# Editing a minibinder against a Holliday junction resolvase

The target was a Holliday junction resolvase from a Hadesarchaea archaeon, possibly just one domain of it: MVTPKSRGTRWEYRVAYRFERWGYQWKRSGSSLGSYDLLILRDGRPRFLVSCKKTMGDRLYVPLSEVEELEREARGFGAKPLLCFGFRRTSPLVCEPGKLRKSGGESYRLERGDGEPLDEWLERREGRCRRG

The starting design was a helical minibinder of 84 residues: MRRRRRTREEEEEEEELLKKQSHVVAALRIVADVIAAGSANAERLRAHLRRKLRAFERRLRRTPGAHLTRHMRRILREVRRVLA

Co-folded model of the target and the binder:
Amino acid sequence: MVTPKSRGTRWEYRVAYRFERWGYQWKRSGSSLGSYDLLILRDGRPRFLVSCKKTMGDRLYVPLSEVEELEREARGFGAKPLLCFGFRRTSPLVCEPGKLRKSGGESYRLERGDGEPLDEWLERREGRCRRG
Amino acid sequence: MRRRRRTREEEEEEEELLKKQSHVVAALRIVADVIAAGSANAERLRAHLRRKLRAFERRLRRTPGAHLTRHMRRILREVRRVLA
């Protein structure tokens, strides 16, 4: 249960820079107490609200209430909620809240197979011309 | 000699409360900044900002010892200006 601030902050920037490579702008929430870590924009319009998770272990747990708060805040911005997560030696993975699996308690569990690479996700949804 | 031990515990509690308040104020500012930059979703974002501001104000009224720093007050003035 150790979560060094510098490791979490570096992960947030790694995720943010991936969005930036695809032509998005971003703002960090500046709050460890909020429901999201990144606001992602395109052409001044909010597009995604991102919760960033990272572990050196094999599993991540996300409380149901955190996901509900993320979804609520995303609706407020008119943006799509996303969980961007990573494990040891992984590039950023992404999962939409609607595809999360409950772990049998008050949280969702995330493993490597529960998401897809963020770059592939973005290419499929937005990036047909980003490389040009 | 007088120690900071008794005031240190009180200082830590005050610091934690101010940190929580600062985070909420920062979240309000993010929404306000998007509105001010001319977002196409301005009406939706104003409604969202208004709801967040009202929730924050209710929490302040219900929190014993809560107070706002000068910095937080400045940000909230800008938030309210955006909502006008």
């Amino acid at each position: 249960m150790v979560t060094p601030k510098s490791r979490g902050t570096r992960w947030e920037y790694r995720v943010a820079y991936r969005f930036e490579r695809w032509g998005y702008q971003w703002k960090r929430s500046g709050s460890s107490l909020g429901s999201y870590d990144l606001l992602i924009l395109r052409d001044g319009r909010p597009r995604f609200l991102v919760s960033c998770k990272k572990t050196m272990g094999d599993r991540l747990y996300v409380p149901l209430s955190e996901v509900e708060e993320l979804e609520r805040e995303a609706r407020g911005f008119g943006a799509k909620p996303l969980l961007c997560f990573g494990f040891r030696r992984t590039s950023p993975l992404v999962c939409e809240p609607g595809k999360l699996r409950k772990s049998g308690g008050e949280s969702y569990r995330l493993e490597r197979g529960d998401g897809e690479p963020l770059d592939e996700w973005l290419e499929r949804r937005e990036g047909r011309c980003r490389r040009g | 000699m007088r120690r900071r031990r008794r005031t240190r515990e009180e200082e830590e509690e005050e610091e934690e409360l101010l940190k929580k308040q600062s985070h909420v104020v920062a979240a309000l500012r993010i929404v306000a900044d998007v509105i001010a930059a001319g977002s196409a979703n301005a009406e939706r974002l104003r409604a969202h900002l208004r709801r967040k501001l009202r929730a924050f104000e209710r929490r302040l009224r219900r929190t014993p010892g809560a107070h706002l720093t000068r910095h937080m007050r400045r940000i909230l003035r800008e938030v309210r200006r955006v909502l006008a």

Every structure and binding outcome here was computed, and none was measured.

The binder's first helix lay across the target's Ser29, Ser31 and Leu33, then reached a hydrophobic patch at Leu41, Pro46 and Phe77. The following loop touched the target's Arg45, and the second helix faced target residues Glu73 through Gly78. Each mutant was made from the best design so far, the working design, and compared with it. All edits were in the binder.

## Asp40 and Lys48

With aspartate in place of Ala40 and lysine in place of His48, the mutant was predicted to be a far worse binder than the working design. Ala40 had only grazed the target's Arg45, while His48 had hydrogen-bonded to Glu73 and rested on Gly76 and Phe77. No reliable pose emerged, and neither edit could be blamed individually.

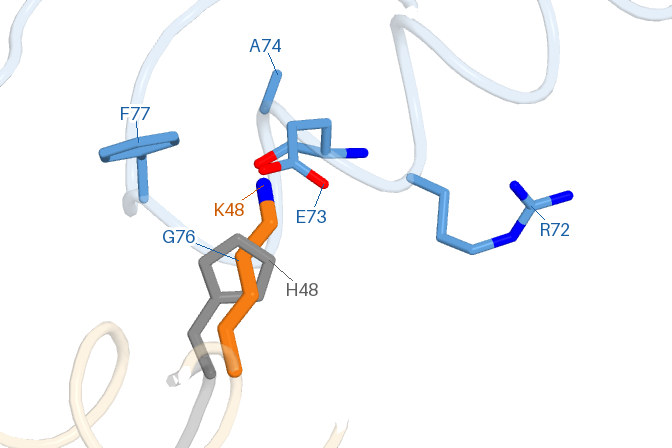
Lysine in place of His48, overlaid on the earlier pose near the target's Glu73, Gly76 and Phe77, with the old side chain gray, the new one orange and target residues blue. Each close-up shows one of several predicted models, with close polar atoms joined by dashes; the text goes by what most predictions agree on, which may be fewer bonds.

## Asp41 and Tyr48

Once aspartate stood in place of Asn41 and tyrosine in place of His48, predicted affinity was much lower. Asn41 had hydrogen-bonded to the target's Arg45, so an acid might have seemed a natural partner, but the mutant could not be placed with confidence.

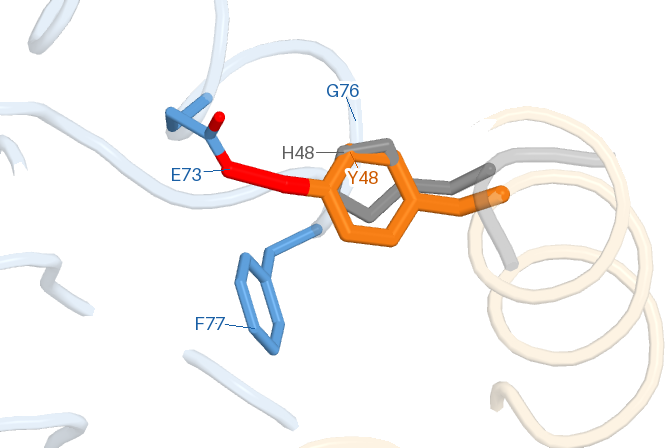
Tyrosine in place of His48, with the target's Glu73, Gly76 and Phe77.

## Tyr48 alone

For tyrosine in place of His48 by itself, the prediction flagged a large affinity loss. The pose was again uncertain, so this edit was enough to do the damage. Perhaps the longer, hydroxyl-tipped ring fitted poorly where histidine had met the target's Glu73 and Phe77.

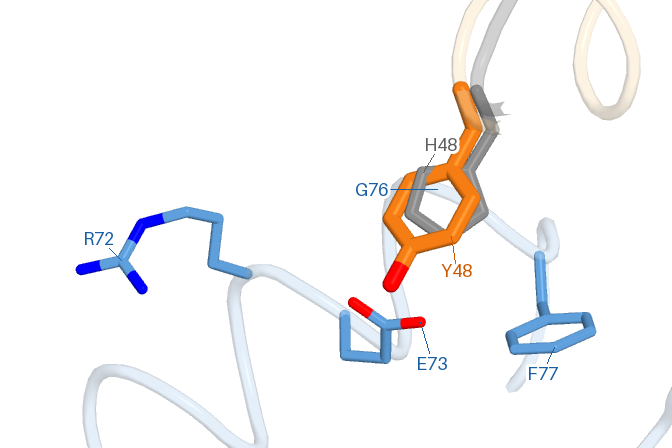
Tyrosine in place of His48, overlaid on the earlier pose near the target's Arg72, Glu73, Gly76 and Phe77.

## Tyr23 and Gln27

Tyrosine in place of His23, with glutamine in place of Ala27, made a better predicted binder. Tyr23 kept histidine's contacts with the target's Ser31 and Leu33 and added Gly34. Where alanine had made no lasting contact, Gln27 lay against the target's Tyr36 and hydrogen-bonded to it. Either longer side chain could have helped, and both entered the working design.

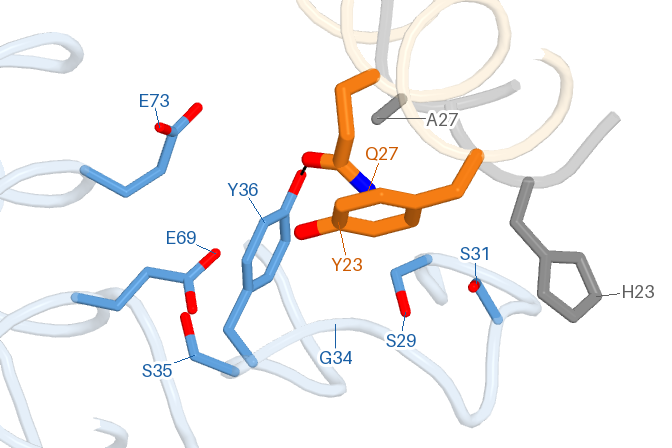
Tyrosine in place of His23 and glutamine in place of Ala27, with the target's Ser31, Gly34 and Tyr36.

## Gln44

With glutamine in place of Arg44, computed affinity rose. Glutamine kept the hydrogen bond to the backbone of the target's Arg75 but gave up contact with Gly78, and the binder's Asn41 now leaned on the target's Arg45. A neutral donor may have suited this arginine-rich surface better than another positive charge. The edit was kept.

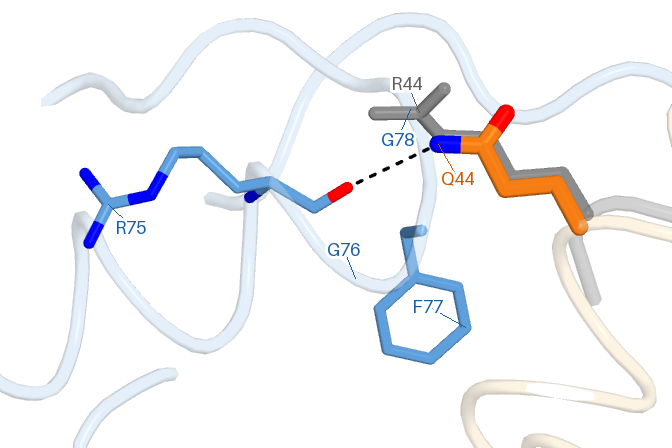
Glutamine in place of Arg44, with target residues Arg75 through Gly78.

## Ile45 and Met51

Isoleucine in place of Leu45 and methionine in place of Arg51 were flagged for a predicted affinity loss. Isoleucine touched the target's Pro46 and Phe77 as leucine had, while methionine dropped arginine's faint contact with Gly76. The binder's Val34 traded the target's Leu41 for Phe77, and its Asp33 gained a salt bridge to the target's Lys27. These mixed changes offered no clear cause, and the working design stayed.

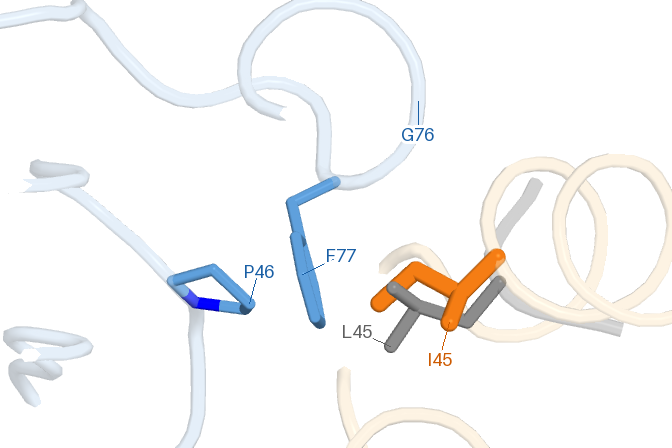
Isoleucine in place of Leu45, with the target's Pro46, Gly76 and Phe77.

## Leu39 and Val40

The mutant with leucine in place of Ser39 and valine in place of Ala40 was modelled as a far worse binder. Ser39 had hydrogen-bonded to the backbone of the target's Gly44, which Ala40 just brushed. No dependable pose remained, possibly because leucine could not make that bond or because the added bulk crowded the loop.

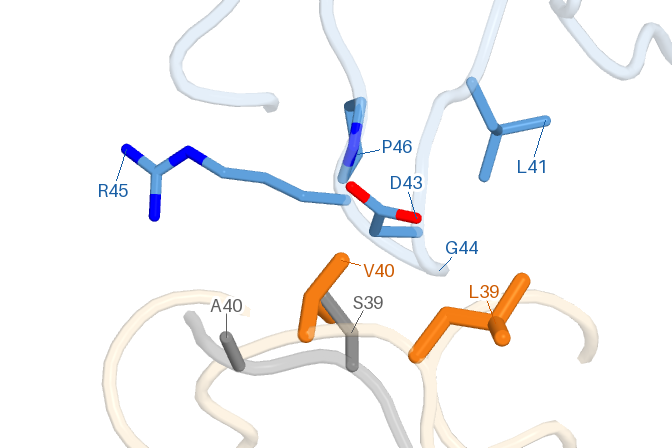
Leucine in place of Ser39 and valine in place of Ala40, overlaid on the earlier pose near the target's Gly44, Arg45 and Pro46.

## Glu39 and Phe45

Once glutamate was in place of Ser39 and phenylalanine in place of Leu45, expected affinity fell sharply. The edits removed the hydroxyl that had bonded to the target's Gly44 and enlarged the side chain on Pro46 and Phe77. Without a trustworthy pose, either remained a suspect.

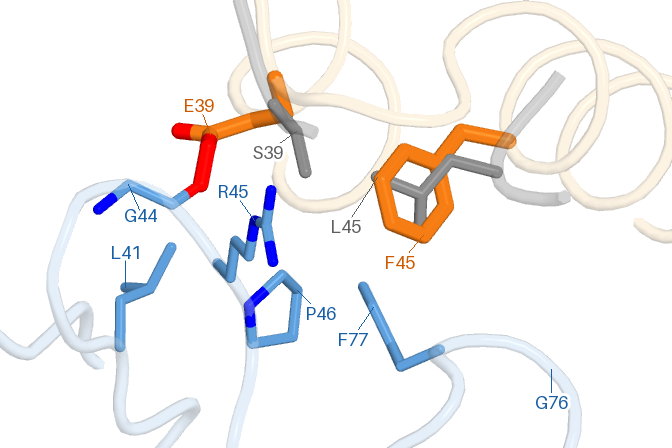
Glutamate in place of Ser39 and phenylalanine in place of Leu45, with the target's Gly44, Pro46 and Phe77.

## Ala27 and Leu30

Alanine in place of Gln27, with leucine in place of Ile30, drew a prediction of little change in affinity. Alanine lost the target's Tyr36, and the binder's Tyr23 lost Gly34 and a backbone hydrogen bond to Ser35. But where isoleucine had touched the target's Ser29 and Phe77, leucine reached Lys27, Tyr36, Leu39 and Phe77. The broader packing may have offset the losses. Neither edit was kept.

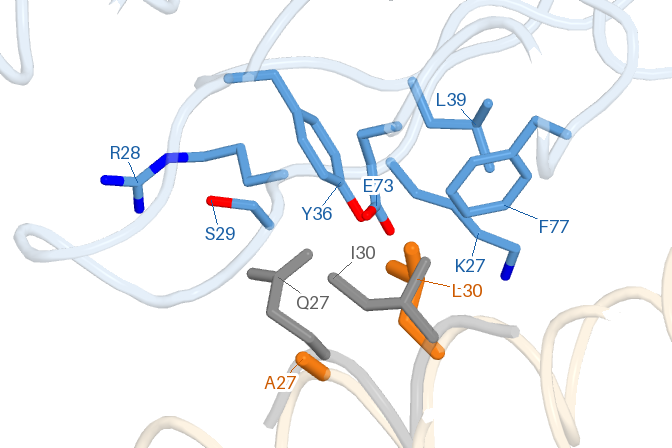
Alanine in place of Gln27 and leucine in place of Ile30, with the target's Lys27, Tyr36, Leu39 and Phe77.

## Glu26

Glutamate in place of Ala26 gave a predicted binder about as good as the working design. Neither side chain held on to the target. The binder's Tyr23 lost its bond to Ser35 and its Ile30 lost Ser29, apparently at little cost. Alanine stayed.

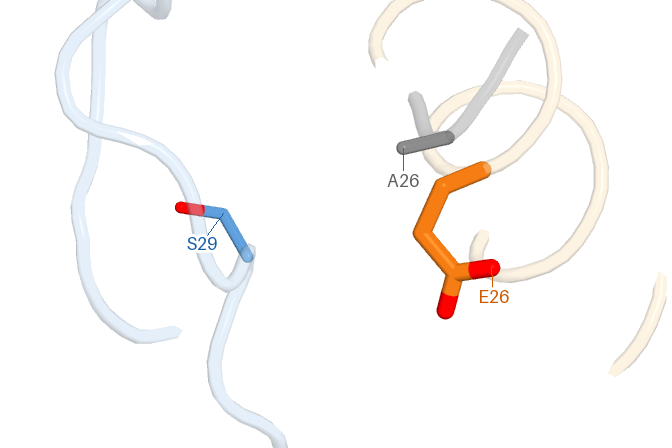
Glutamate in place of Ala26, with the target's Ser29.

## Pro31 and Glu39

With proline in place of Val31 and glutamate in place of Ser39, modelled affinity was far lower. Proline still touched the target's Phe77, but the pose shifted. Glu39 lay against the target's Gly44 without serine's hydrogen bond, pairing backbone to backbone with Arg45 instead. The binder's Val34 lost Leu41, and its Asn41 lost Arg45 and a bond to the Phe77 backbone. Proline may have strained the helix, or glutamate displaced the loop.

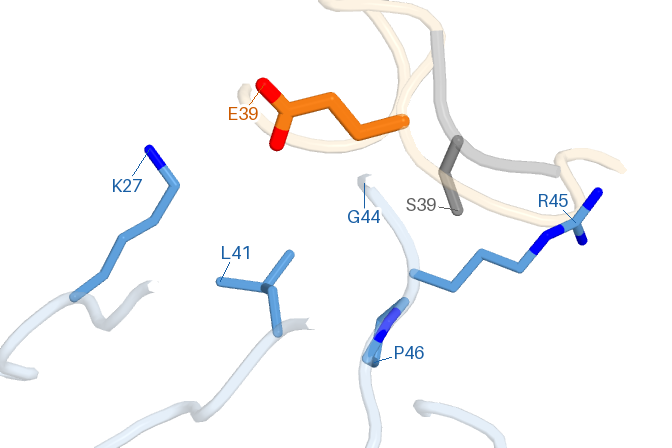
Glutamate in place of Ser39, with the target's Gly44, Arg45 and Pro46.

## Asp40 and Phe48

For aspartate in place of Ala40 and phenylalanine in place of His48, the prediction signalled an affinity gain. Alanine had skimmed the target's Gly44, whereas Asp40 formed a salt bridge with Arg45. Phe48 gave up histidine's hydrogen bond to the target's Glu73 but covered Glu73, Gly76 and Phe77, where histidine had by then rested only on Gly76. Both edits were carried forward, their separate shares unknown.

In hindsight, lysine looked the likelier culprit in the first mutant, and tyrosine's hydroxyl a possible liability, although both had been tested in an earlier background.

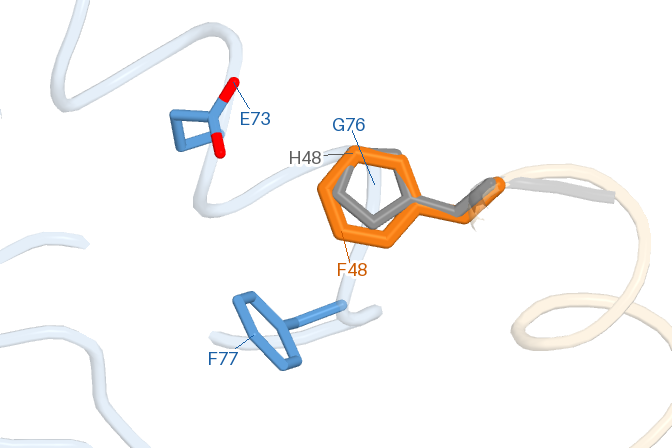
Phenylalanine in place of His48, with the target's Glu73, Gly76 and Phe77.

## Glu26 and Ile31

With glutamate in place of Ala26 and isoleucine in place of Val31, the mutant was predicted to bind about as well as the working design. Glu26 only grazed the target's Ser29, and isoleucine sat on Phe77 as valine had. Its extra carbon found no new partner, and neither edit was adopted.

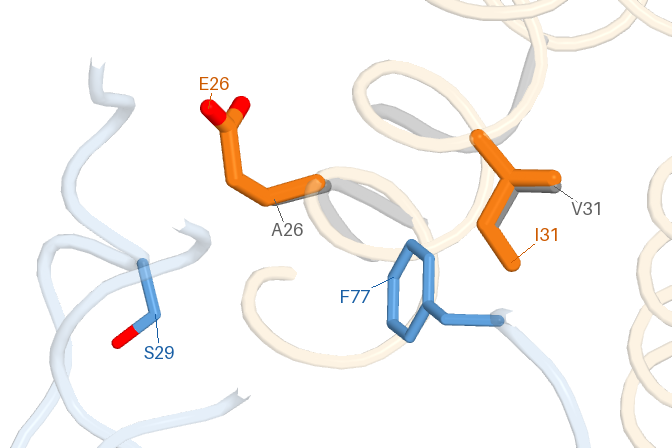
Glutamate in place of Ala26 and isoleucine in place of Val31, with the target's Ser29 and Phe77.

## Val16 and Phe44

Once valine was in place of Glu16 and phenylalanine in place of Gln44, computed affinity dropped steeply, and no convincing pose was found. Glu16 had made no stable target contact, so suspicion fell on phenylalanine, though it was not tested alone. Its ring could not donate the hydrogen bond that both arginine and glutamine had offered the backbone of the target's Arg75.

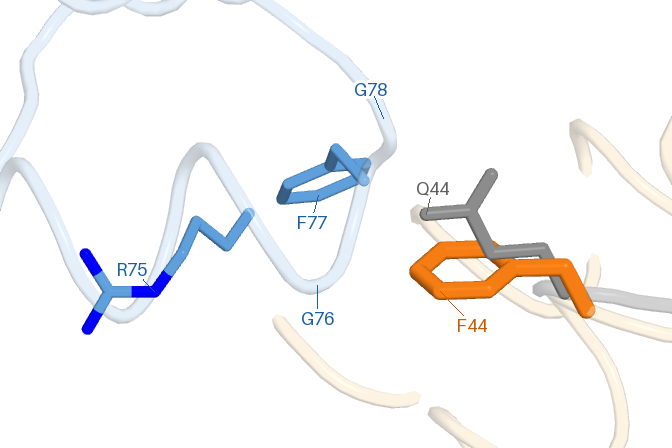
Phenylalanine in place of Gln44, overlaid on the earlier pose near target residues Arg75 through Gly78.

## Pro2 and Tyr20

Proline in place of Arg2 and tyrosine in place of Lys20 registered as roughly neutral for predicted affinity. Position 2 made no steady contact either way, and tyrosine, like lysine, merely brushed the target's Leu33. A ring at this edge seemed to add little, and the working design stood.

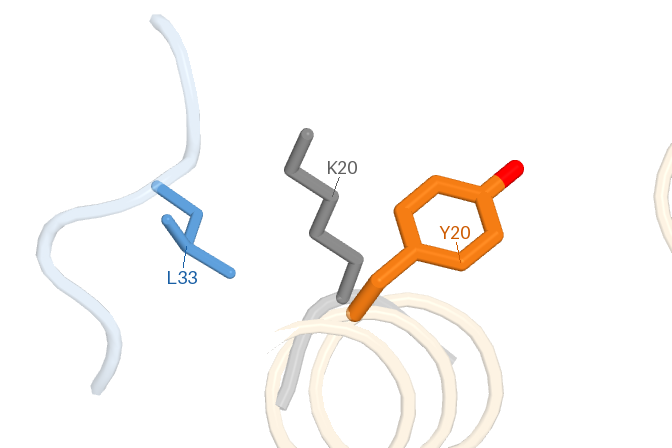
Tyrosine in place of Lys20, with the target's Leu33.

## Leu73

Leucine in place of Arg73 left the mutant about as good a predicted binder as the working design. This position on the binder's third helix engaged the target with neither side chain, and arginine was retained.

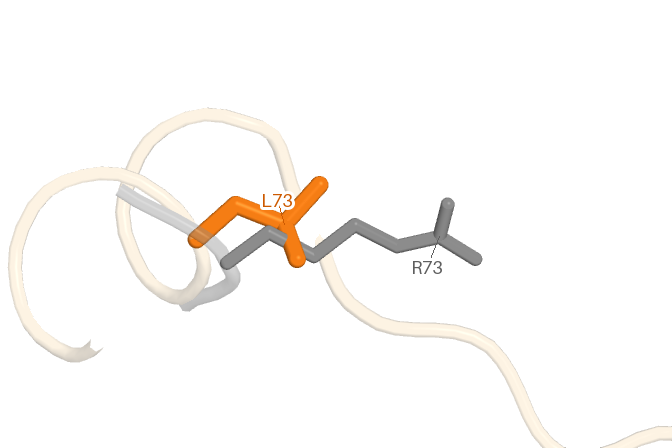
Leucine in place of Arg73, with no target residue close enough to draw.

## Glu48

With glutamate in place of Phe48, expected affinity was much lower. The acid still touched the target's Gly76, but lost the packing on Glu73 and Phe77 and set a negative charge beside Glu73. Repulsion and lost hydrophobic contact probably both contributed. The binder's Gln27 also lost its bond to Tyr36, and its Asp40 the salt bridge to Arg45. Phenylalanine stayed.

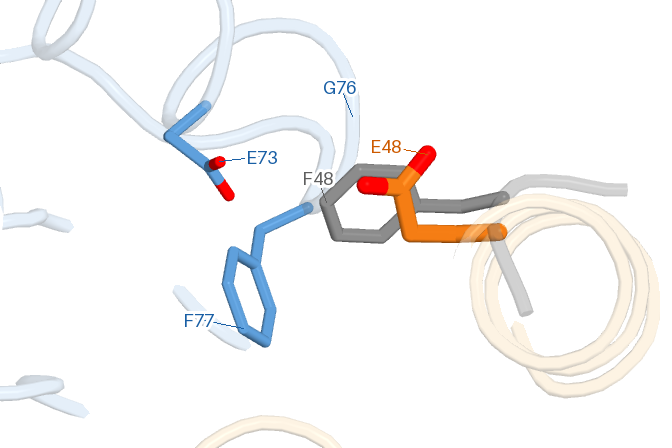
Glutamate in place of Phe48, with the target's Glu73, Gly76 and Phe77.

## Arg19 and Glu26

For arginine in place of Lys19 and glutamate in place of Ala26, the prediction indicated essentially unchanged affinity. Arginine skimmed the target's Leu33 as lysine had, and Glu26 again just reached Ser29. Both seemed too peripheral to matter, and neither was kept.

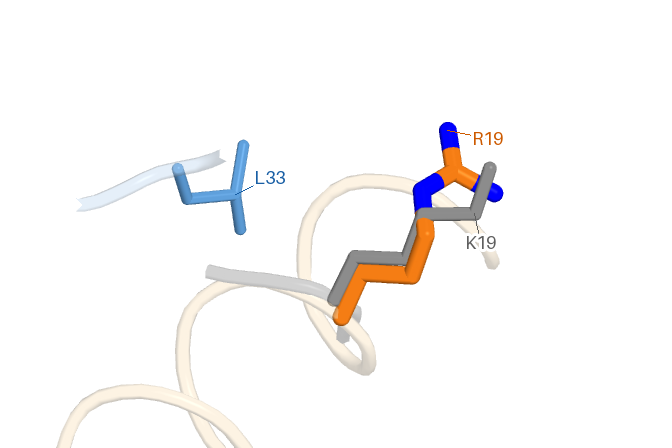
Arginine in place of Lys19, with the target's Leu33.

## What this target wanted

The best design carried Tyr23, Gln27, Asp40, Gln44 and Phe48, and was predicted to bind far better than the start, with a confidently modelled interface: MRRRRRTREEEEEEEELLKKQSYVVAQLRIVADVIAAGSDNAEQLRAFLRRKLRAFERRLRRTPGAHLTRHMRRILREVRRVLA

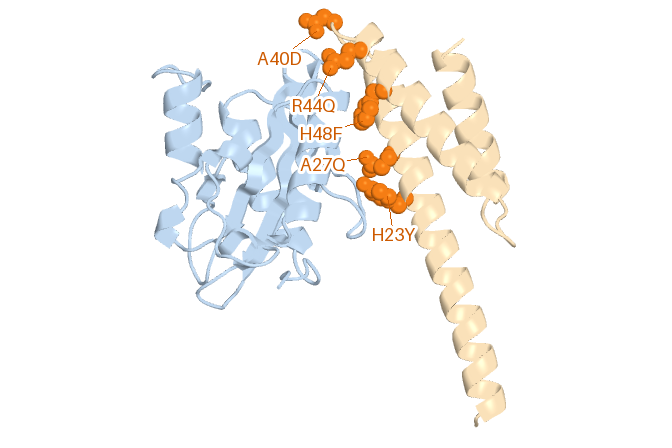
The whole final complex, with the target pale blue, the binder pale orange and side chains that differ from the start as orange spheres.

The predictions favored a hydrophobic center, with the binder's Ile30, Val31, Val34, Leu45 and Phe48 covering the target's Leu41, Pro46 and Phe77. At binder position 48 they favored a plain aromatic ring, with Lys52 nearby to pair with the target's Glu73. Along the first helix, they favored Tyr23 on the target's Ser31, Leu33 and Gly34, together with Gln27 on Tyr36, though the glutamine was dispensable when Leu30 was present.

Around that center, they favored small or neutral hydrogen-bonding side chains facing the target's backbone: the binder's Ser39 at Gly44, Asn41 at Phe77 and Gln44 at Arg75. An acid at binder position 40 complemented the target's Arg45.

The clearest things to avoid were glutamate and tyrosine at binder position 48. Lysine there, larger residues at 39, proline at 31 and phenylalanine at 44 or 45 were also suspect, although each was tested only alongside another edit. The edits tried at binder positions 2, 19, 20, 26 and 73 left predicted binding about where it was.